# Mutating a minibinder against an RTX toxin-activating acyltransferase

The target is the RTX toxin-activating lysine-acyltransferase of Glaesserella parasuis.

Target sequence: MLIDNIEIICPAVYPKDAYSSAEVFGSMIWLWSKFDYYSEAALGEASELILATITSKNFALFCQAGQPVGYVNWAWLDKDQAEKCKLKQLSYRQLIDCQEKGEDKQLWILSWFCLSEKSNHFTMYRLLNKVIFKGIKVHFSYHKSAEGSLSRFYTKQC

Starting binder: QFDKLDFKNMDDDPIFYLALFDVVDDVSEEKANKIRRAFKRALKELKITDPEDKFDLAKKLIRELL

All structures and outcomes below are computed predictions that no measurement has confirmed.

## 1. What does F7I/V27Q do to the starting binder?

Binder loop residues Phe7 and Val27 touch target Tyr142 and Tyr125, respectively. This candidate is predicted to weaken binding, so the starting design remains the baseline. Both replacements keep those partners, but binder Phe21 loses Tyr125. Polar glutamine may suit that ring less well than valine.

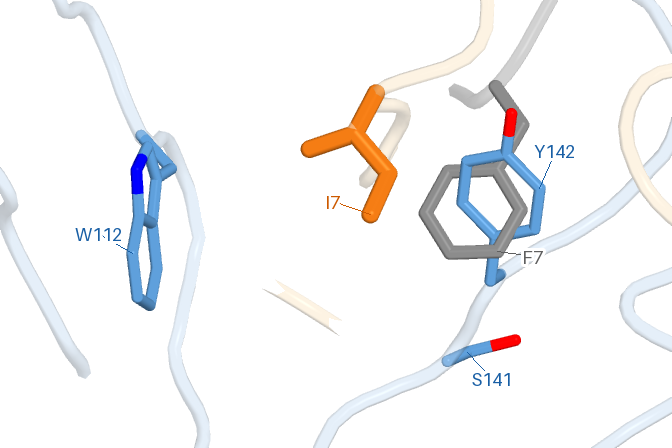
F7I near target Trp112 and Tyr142, with the old binder overlaid on the new pose (old side chain gray, new orange, target blue). Here and below, any dashes link polar atoms that lie close in one sampled model; some don't hold up in repeat predictions, and the text doesn't count them.

## 2. How does V24L/R36L fare?

The binder's Val24 backbone hydrogen-bonds to target Tyr125 and Lys156, while Arg36 in helix 2 lies against target Lys118. Expected affinity is about the same, and the baseline stays. Leu24 keeps the backbone bonds and adds one to target Asn129. Leu36 removes a like-charge pairing but hardly reaches Lys118, perhaps cancelling any benefit.

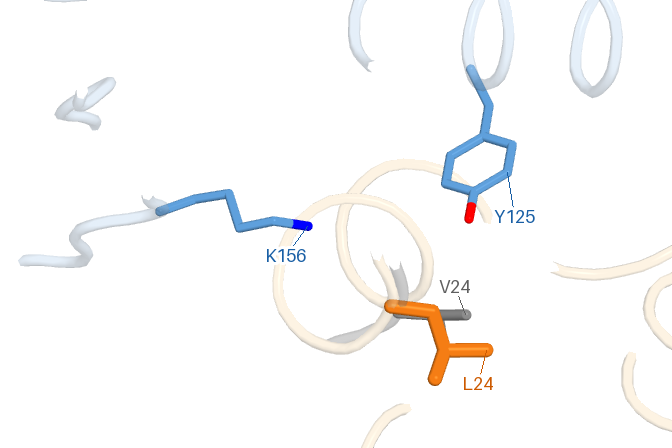
V24L beside target Tyr125 and Lys156.

## 3. What follows from D22M/E29L?

Binder Asp22 in helix 1 meets target Phe140 and Tyr154, and Glu29 in helix 2 meets target Phe122. Predicted binding holds steady, and neither mutation is kept. Met22 also reaches target Thr155 and Lys156, and Leu29 retains Phe122. Binder Phe21 sheds contacts, which may offset the gain.

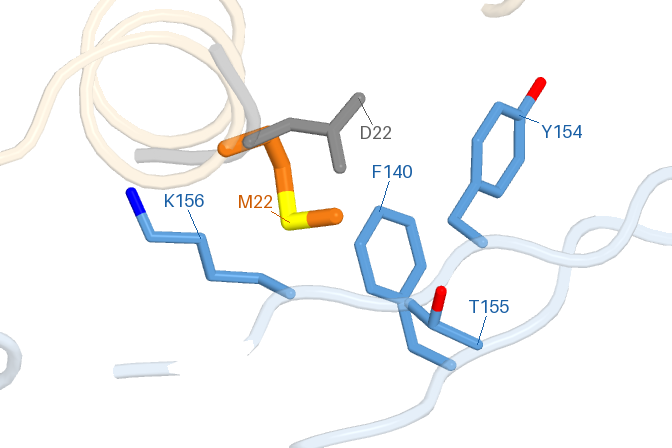
D22M among target Phe140, Tyr154, Thr155 and Lys156.

## 4. What happens with F2Y/V27Y?

Binder Phe2, in the N-terminal loop, nestles among target Trp32, Tyr37, Tyr38, Ala41, Glu45 and Leu49, while Val27 touches target Tyr125. The pair is predicted to destabilize the complex greatly and is dropped. Tyr2 retains only Ala41, Tyr27 just grazes the target, and binder Leu5 loses its backbone bond to target Leu110. Both regions appear loosened, though either mutation could be responsible.

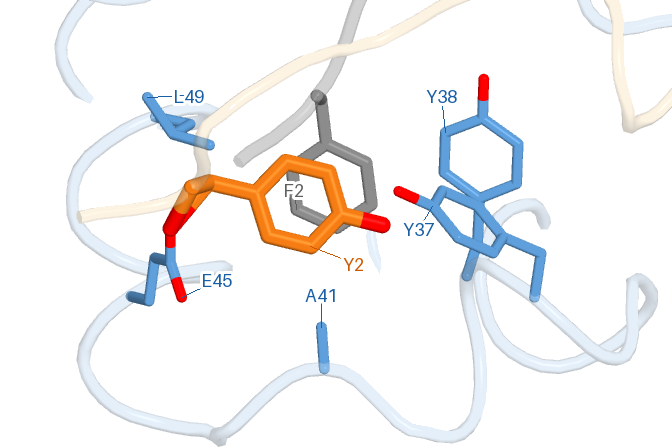
F2Y near target Tyr37, Tyr38 and Ala41, with the old binder overlaid on the new pose.

## 5. How does F7L/P14N affect the complex?

Binder Phe7 rests on target Tyr142, and Pro14, early in helix 1, on target His121. These mutations are expected to enhance affinity, and both enter the baseline. Leu7 also reaches target Ile109, Ser111 and Phe140. Asn14 keeps His121 and hydrogen-bonds to target Trp112 and the Cys114 backbone, which proline's side chain cannot do. The gain could come from wider hydrophobic packing, the new bonds or both.

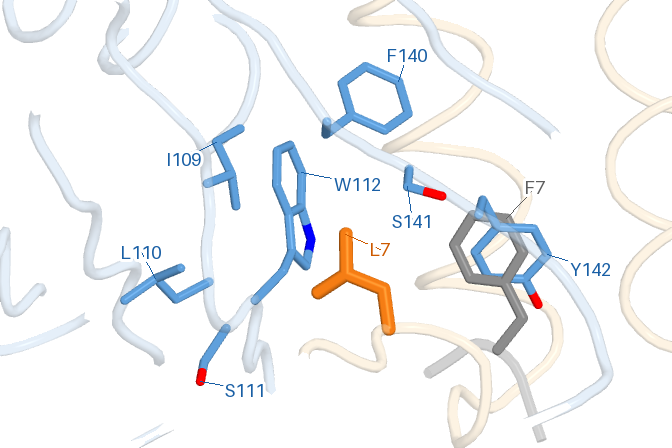
F7L near target Ile109, Ser111, Phe140 and Tyr142, with the old binder overlaid on the new pose.

## 6. What does F2Y/E29A do?

Binder Phe2 occupies the aromatic patch around target Tyr37, and Glu29 touches target Phe122. Predicted stability is essentially unchanged, so the baseline stands. Tyr2 stays seated and hydrogen-bonds to the target's Ala41 backbone, suggesting room for a hydroxyl. Ala29 still meets Phe122, so that contact seems to need no long side chain.

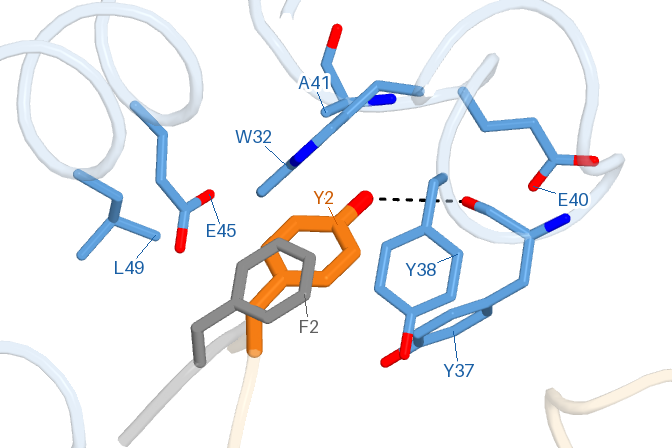
F2Y among target Trp32, Tyr37, Tyr38 and Ala41.

## 7. What comes of L18D/N33Y?

Binder Leu18 in helix 1 lies against target Trp112, Phe140 and Tyr142, while Asn33 in helix 2 skims target Lys118. The candidate is expected to reduce affinity sharply and is discarded. The binder shifts, bringing Asp18 to target Tyr125 and Lys156, with Tyr33 against Lys118. A plausible cause is the cost of burying a charge among aromatic rings.

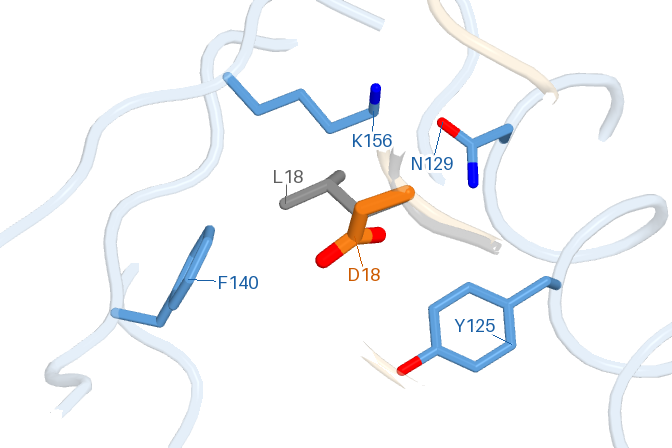
L18D with target Tyr125, Phe140 and Lys156, the old binder overlaid on the new pose.

## 8. How does D13E/F21W compare?

In binder helix 1, Asp13 touches target His121, and Phe21 fills a pocket that includes target Trp112, Tyr125, Leu128, Asn129, Phe133 and Val138. Binding is predicted to weaken greatly, and the baseline stays. Glu13 adds target Ser116. Trp21 trades Leu128 and Asn129 for target Ile109 and Phe140, hinting that the larger ring cannot sit as phenylalanine does.

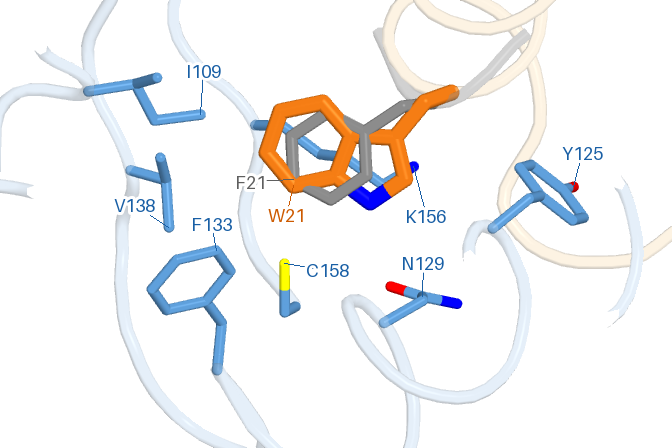
F21W among target Ile109, Tyr125, Phe133 and Val138.

## 9. What is the effect of N9H/D25S?

In the binder's loops, Asn9 touches target Tyr37, while Asp25 forms a salt bridge with target Lys156 and backbone bonds to target Asn129 and Lys130. The pair is predicted to stabilize the complex and is carried forward. His9 keeps Tyr37, and Ser25 replaces aspartate's contacts with a hydrogen bond to Lys156. Binder Leu5 regains its backbone bond to target Leu110, so overall seating may improve, though neither mutation can be credited alone.

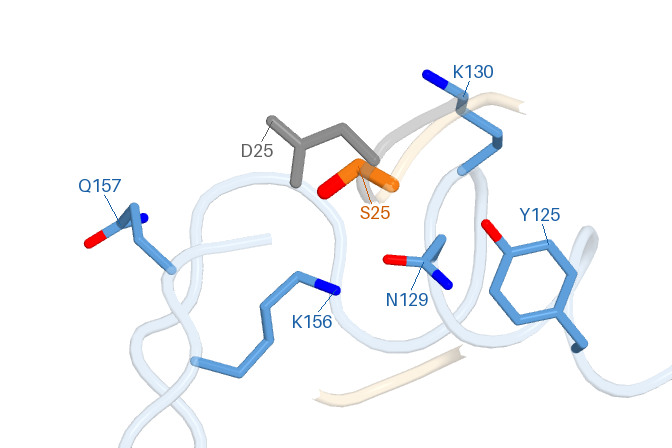
D25S near target Asn129, Lys130 and Lys156.

## 10. What happens with F21M/E29N?

Binder Phe21 sits in its hydrophobic pocket, and Glu29 against target Phe122. A large drop in affinity is expected, so neither mutation stays. Asn29 keeps Phe122, but Met21 loses target Ile109, Asn129, Val138, Lys156 and Cys158. A flexible chain probably fills this pocket less well than a flat ring.

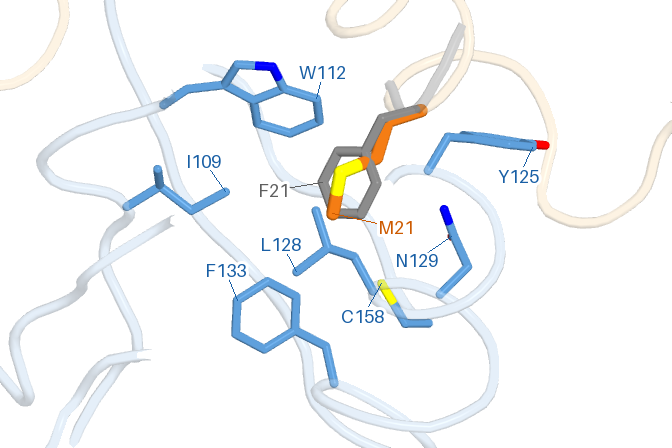
F21M among target Trp112, Tyr125, Leu128 and Phe133.

## 11. How does E52A/D56E fare?

In binder helix 3, Glu52 and Asp56 both form salt bridges with target Arg152. Modelled binding is about level, leaving the baseline in place. Ala52 touches target Tyr142, and Glu56 hydrogen-bonds to target Tyr154. Both bridges vanish, suggesting that they contribute little or are compensated.

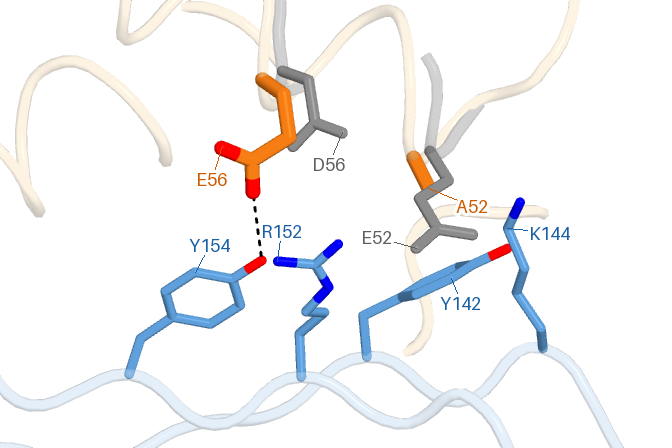
E52A/D56E near target Tyr142, Arg152 and Tyr154.

## 12. What does V24T/E52A do?

Binder Val24 bonds through its backbone to target Tyr125 and Lys156, and Glu52 contacts target Tyr142, Lys144 and Arg152. Affinity is expected to stay similar, and the pair is set aside. Thr24 preserves the bonds, which need no particular side chain. Ala52 loses Arg152, again implying a dispensable salt bridge.

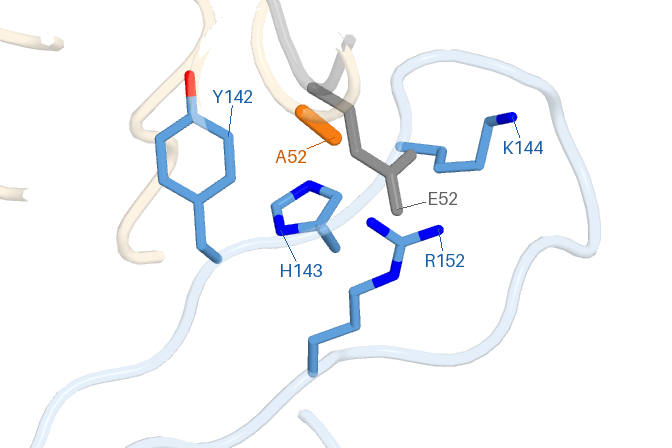
E52A beside target Tyr142, Lys144 and Arg152.

## 13. What follows from F2Y/D22E?

Binder Phe2 lies in the target's Tyr37 patch, and Asp22 against target Phe140 and Tyr154. The complex is predicted to be about as stable, so the baseline holds. Glu22 keeps aspartate's partners. Tyr2 gains hydrogen bonds to target Tyr37, Ala41 and Glu45 but loses Leu49, and the new bonds may merely replace bonds to water.

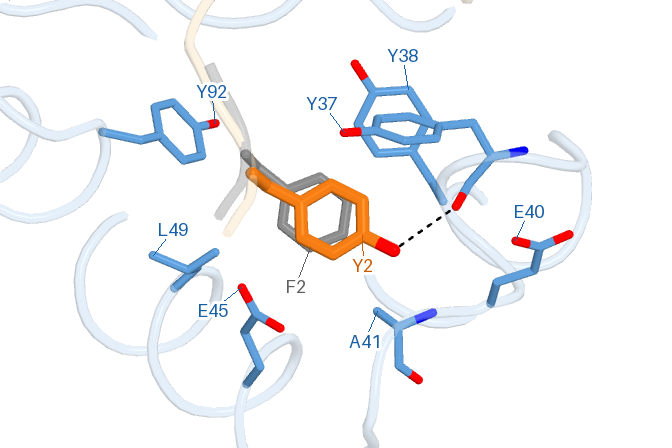
F2Y among target Tyr37, Ala41, Glu45 and Leu49.

## 14. How does L18F/F21L affect the complex?

Binder Leu18 touches target Trp112 and Phe140, one helical turn from Phe21 in its pocket. The swap is predicted to destabilize the complex severely and is dropped. Phe18 adds target Ile109, but Leu21 retains only target Trp112, Tyr125 and Asn129. A ring at position 18 apparently cannot make up for an underfilled pocket.

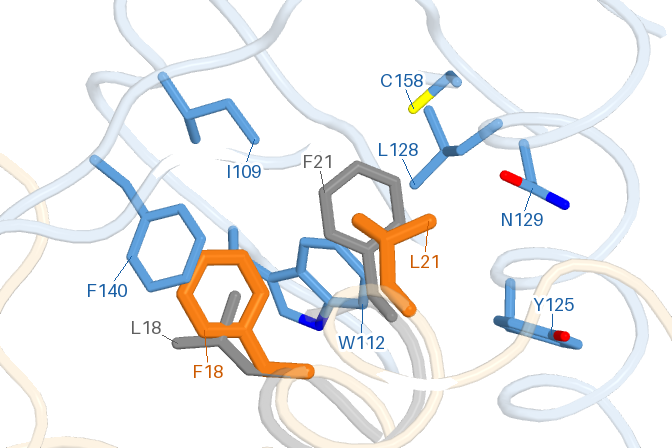
L18F/F21L among target Ile109, Trp112, Tyr125 and Phe140.

## 15. What comes of D3N/D13Y?

Binder loop residue Asp3 grazes target Tyr92, and Asp13 meets target His121. No real change in binding is predicted, and neither mutation is adopted. Asn3 only brushes target Tyr38, while Tyr13 adds target Lys118. Both positions seem peripheral.

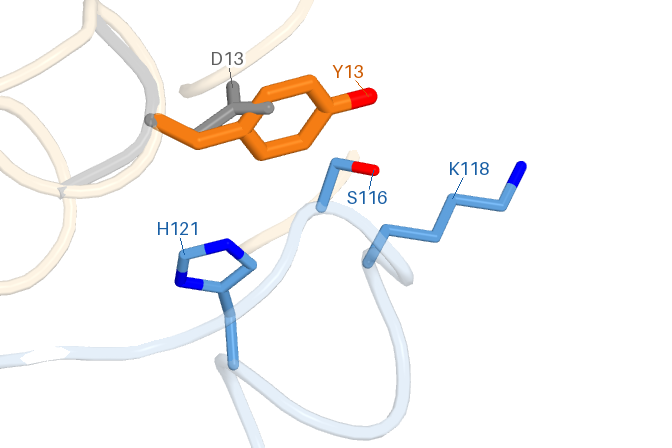
D13Y near target Ser116, Lys118 and His121.

## 16. How does D26M/D56N compare?

Binder loop residue Asp26 touches target Lys130 and bonds through its backbone to target Tyr125, while Asp56 pairs with target Arg152. Expected affinity hardly moves, and the baseline remains. Met26 makes only glancing contact, and Asn56 has no lasting partner. A new salt bridge from binder Asp3 to target Lys88 may compensate.

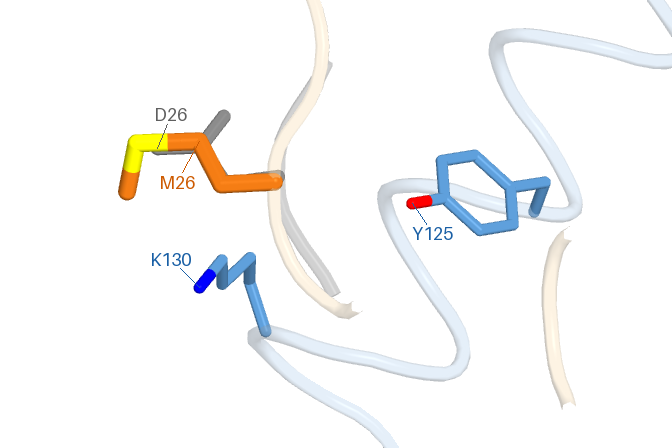
D26M beside target Tyr125 and Lys130.

## 17. What is the effect of D13L/E52D?

Binder Asp13 rests on target His121, and Glu52 bridges to target Arg152. Computed stability is much the same, so the pair is not kept. Leu13 adds target Lys118, and the shorter Asp52 exchanges the bridge for a hydrogen bond to target Tyr142. Neither site appears selective.

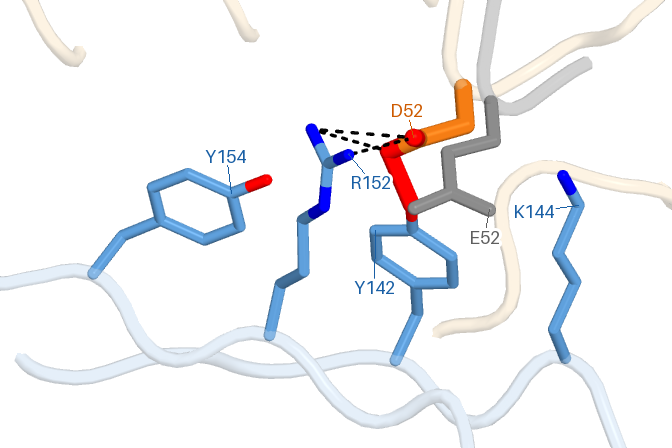
E52D near target Tyr142, Lys144 and Arg152.

## 18. What happens with Y17Q/L20A?

In binder helix 1, Tyr17 spans target His121, Phe122 and Tyr125, and Leu20 also touches that tyrosine. The candidate is expected to reduce affinity and is discarded. Ala20 still reaches Tyr125. Gln17 leaves His121 and Phe122 and hydrogen-bonds to the target backbone at Met124 and Tyr125, which may not repay the lost aromatic packing.

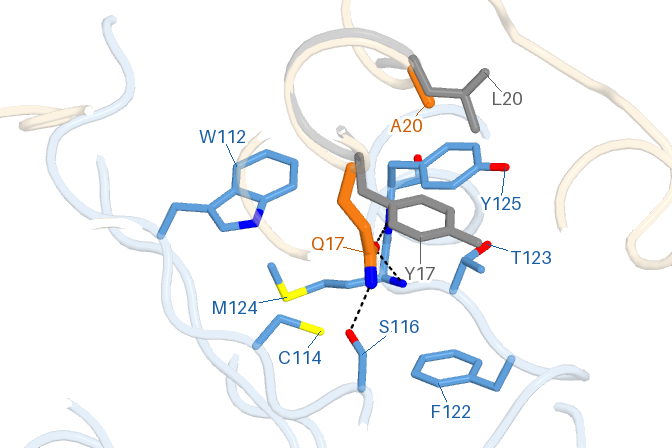
Y17Q/L20A near target Phe122, Met124 and Tyr125.

## 19. What does F2Y/D13V do?

Binder Phe2 sits in the target's Tyr37 patch, and Asp13 on target His121. Binding is predicted to stay comparable, and the baseline is retained. Val13 keeps His121. Tyr2 hydrogen-bonds to the target backbone at Tyr37 and Ala41 but leaves Trp32 and Leu49, apparently an even trade.

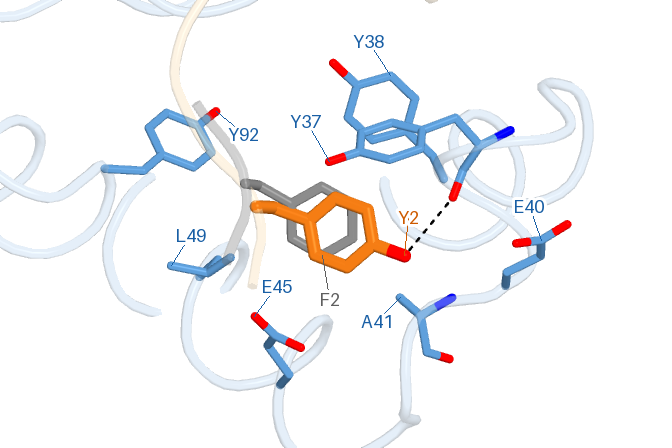
F2Y among target Tyr37, Tyr38, Ala41 and Glu45.

## What does this target want from a binder?

The best design carries F7L/N9H/P14N/D25S, which together are predicted to strengthen binding greatly over the start.

Final binder: QFDKLDLKHMDDDNIFYLALFDVVSDVSEEKANKIRRAFKRALKELKITDPEDKFDLAKKLIRELL

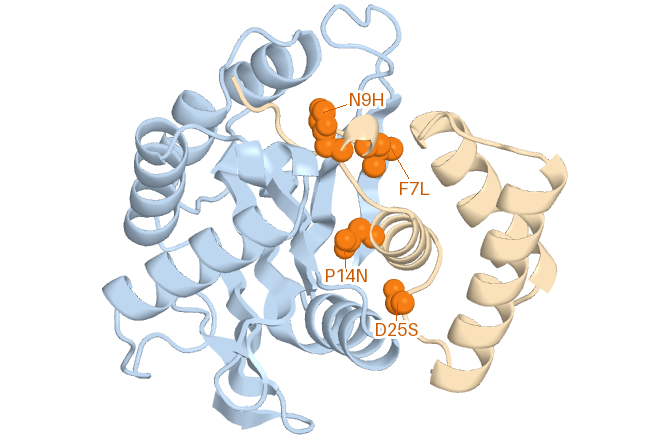
The final complex, with the target pale blue, the binder pale orange and side chains that differ from the start as orange spheres.

The predictions favor a hydrophobic face on binder helix 1: Phe21 in the pocket lined by target Trp112, Leu128 and Phe133, Leu18 against target Phe140, and Tyr17 across target His121, Phe122 and Tyr125. They also favor phenylalanine or, usually, tyrosine at binder position 2. Leu7 with Asn14, and His9 with Ser25, are favored as pairs, each including a small polar side chain that hydrogen-bonds to the target. Leu7's wider packing does not persist in the final model, whereas Asn14's bonds do.

Binder positions 13, 22, 24, 29, 52 and 56 appear more tolerant, and extra contacts there bring no clear predicted gain. The predictions disfavor candidates with tryptophan, methionine or leucine at 21, aspartate or phenylalanine at 18, glutamine or tyrosine in place of Val27, or Y17Q/L20A. Because every candidate carries two mutations, these preferences at single positions remain inferences.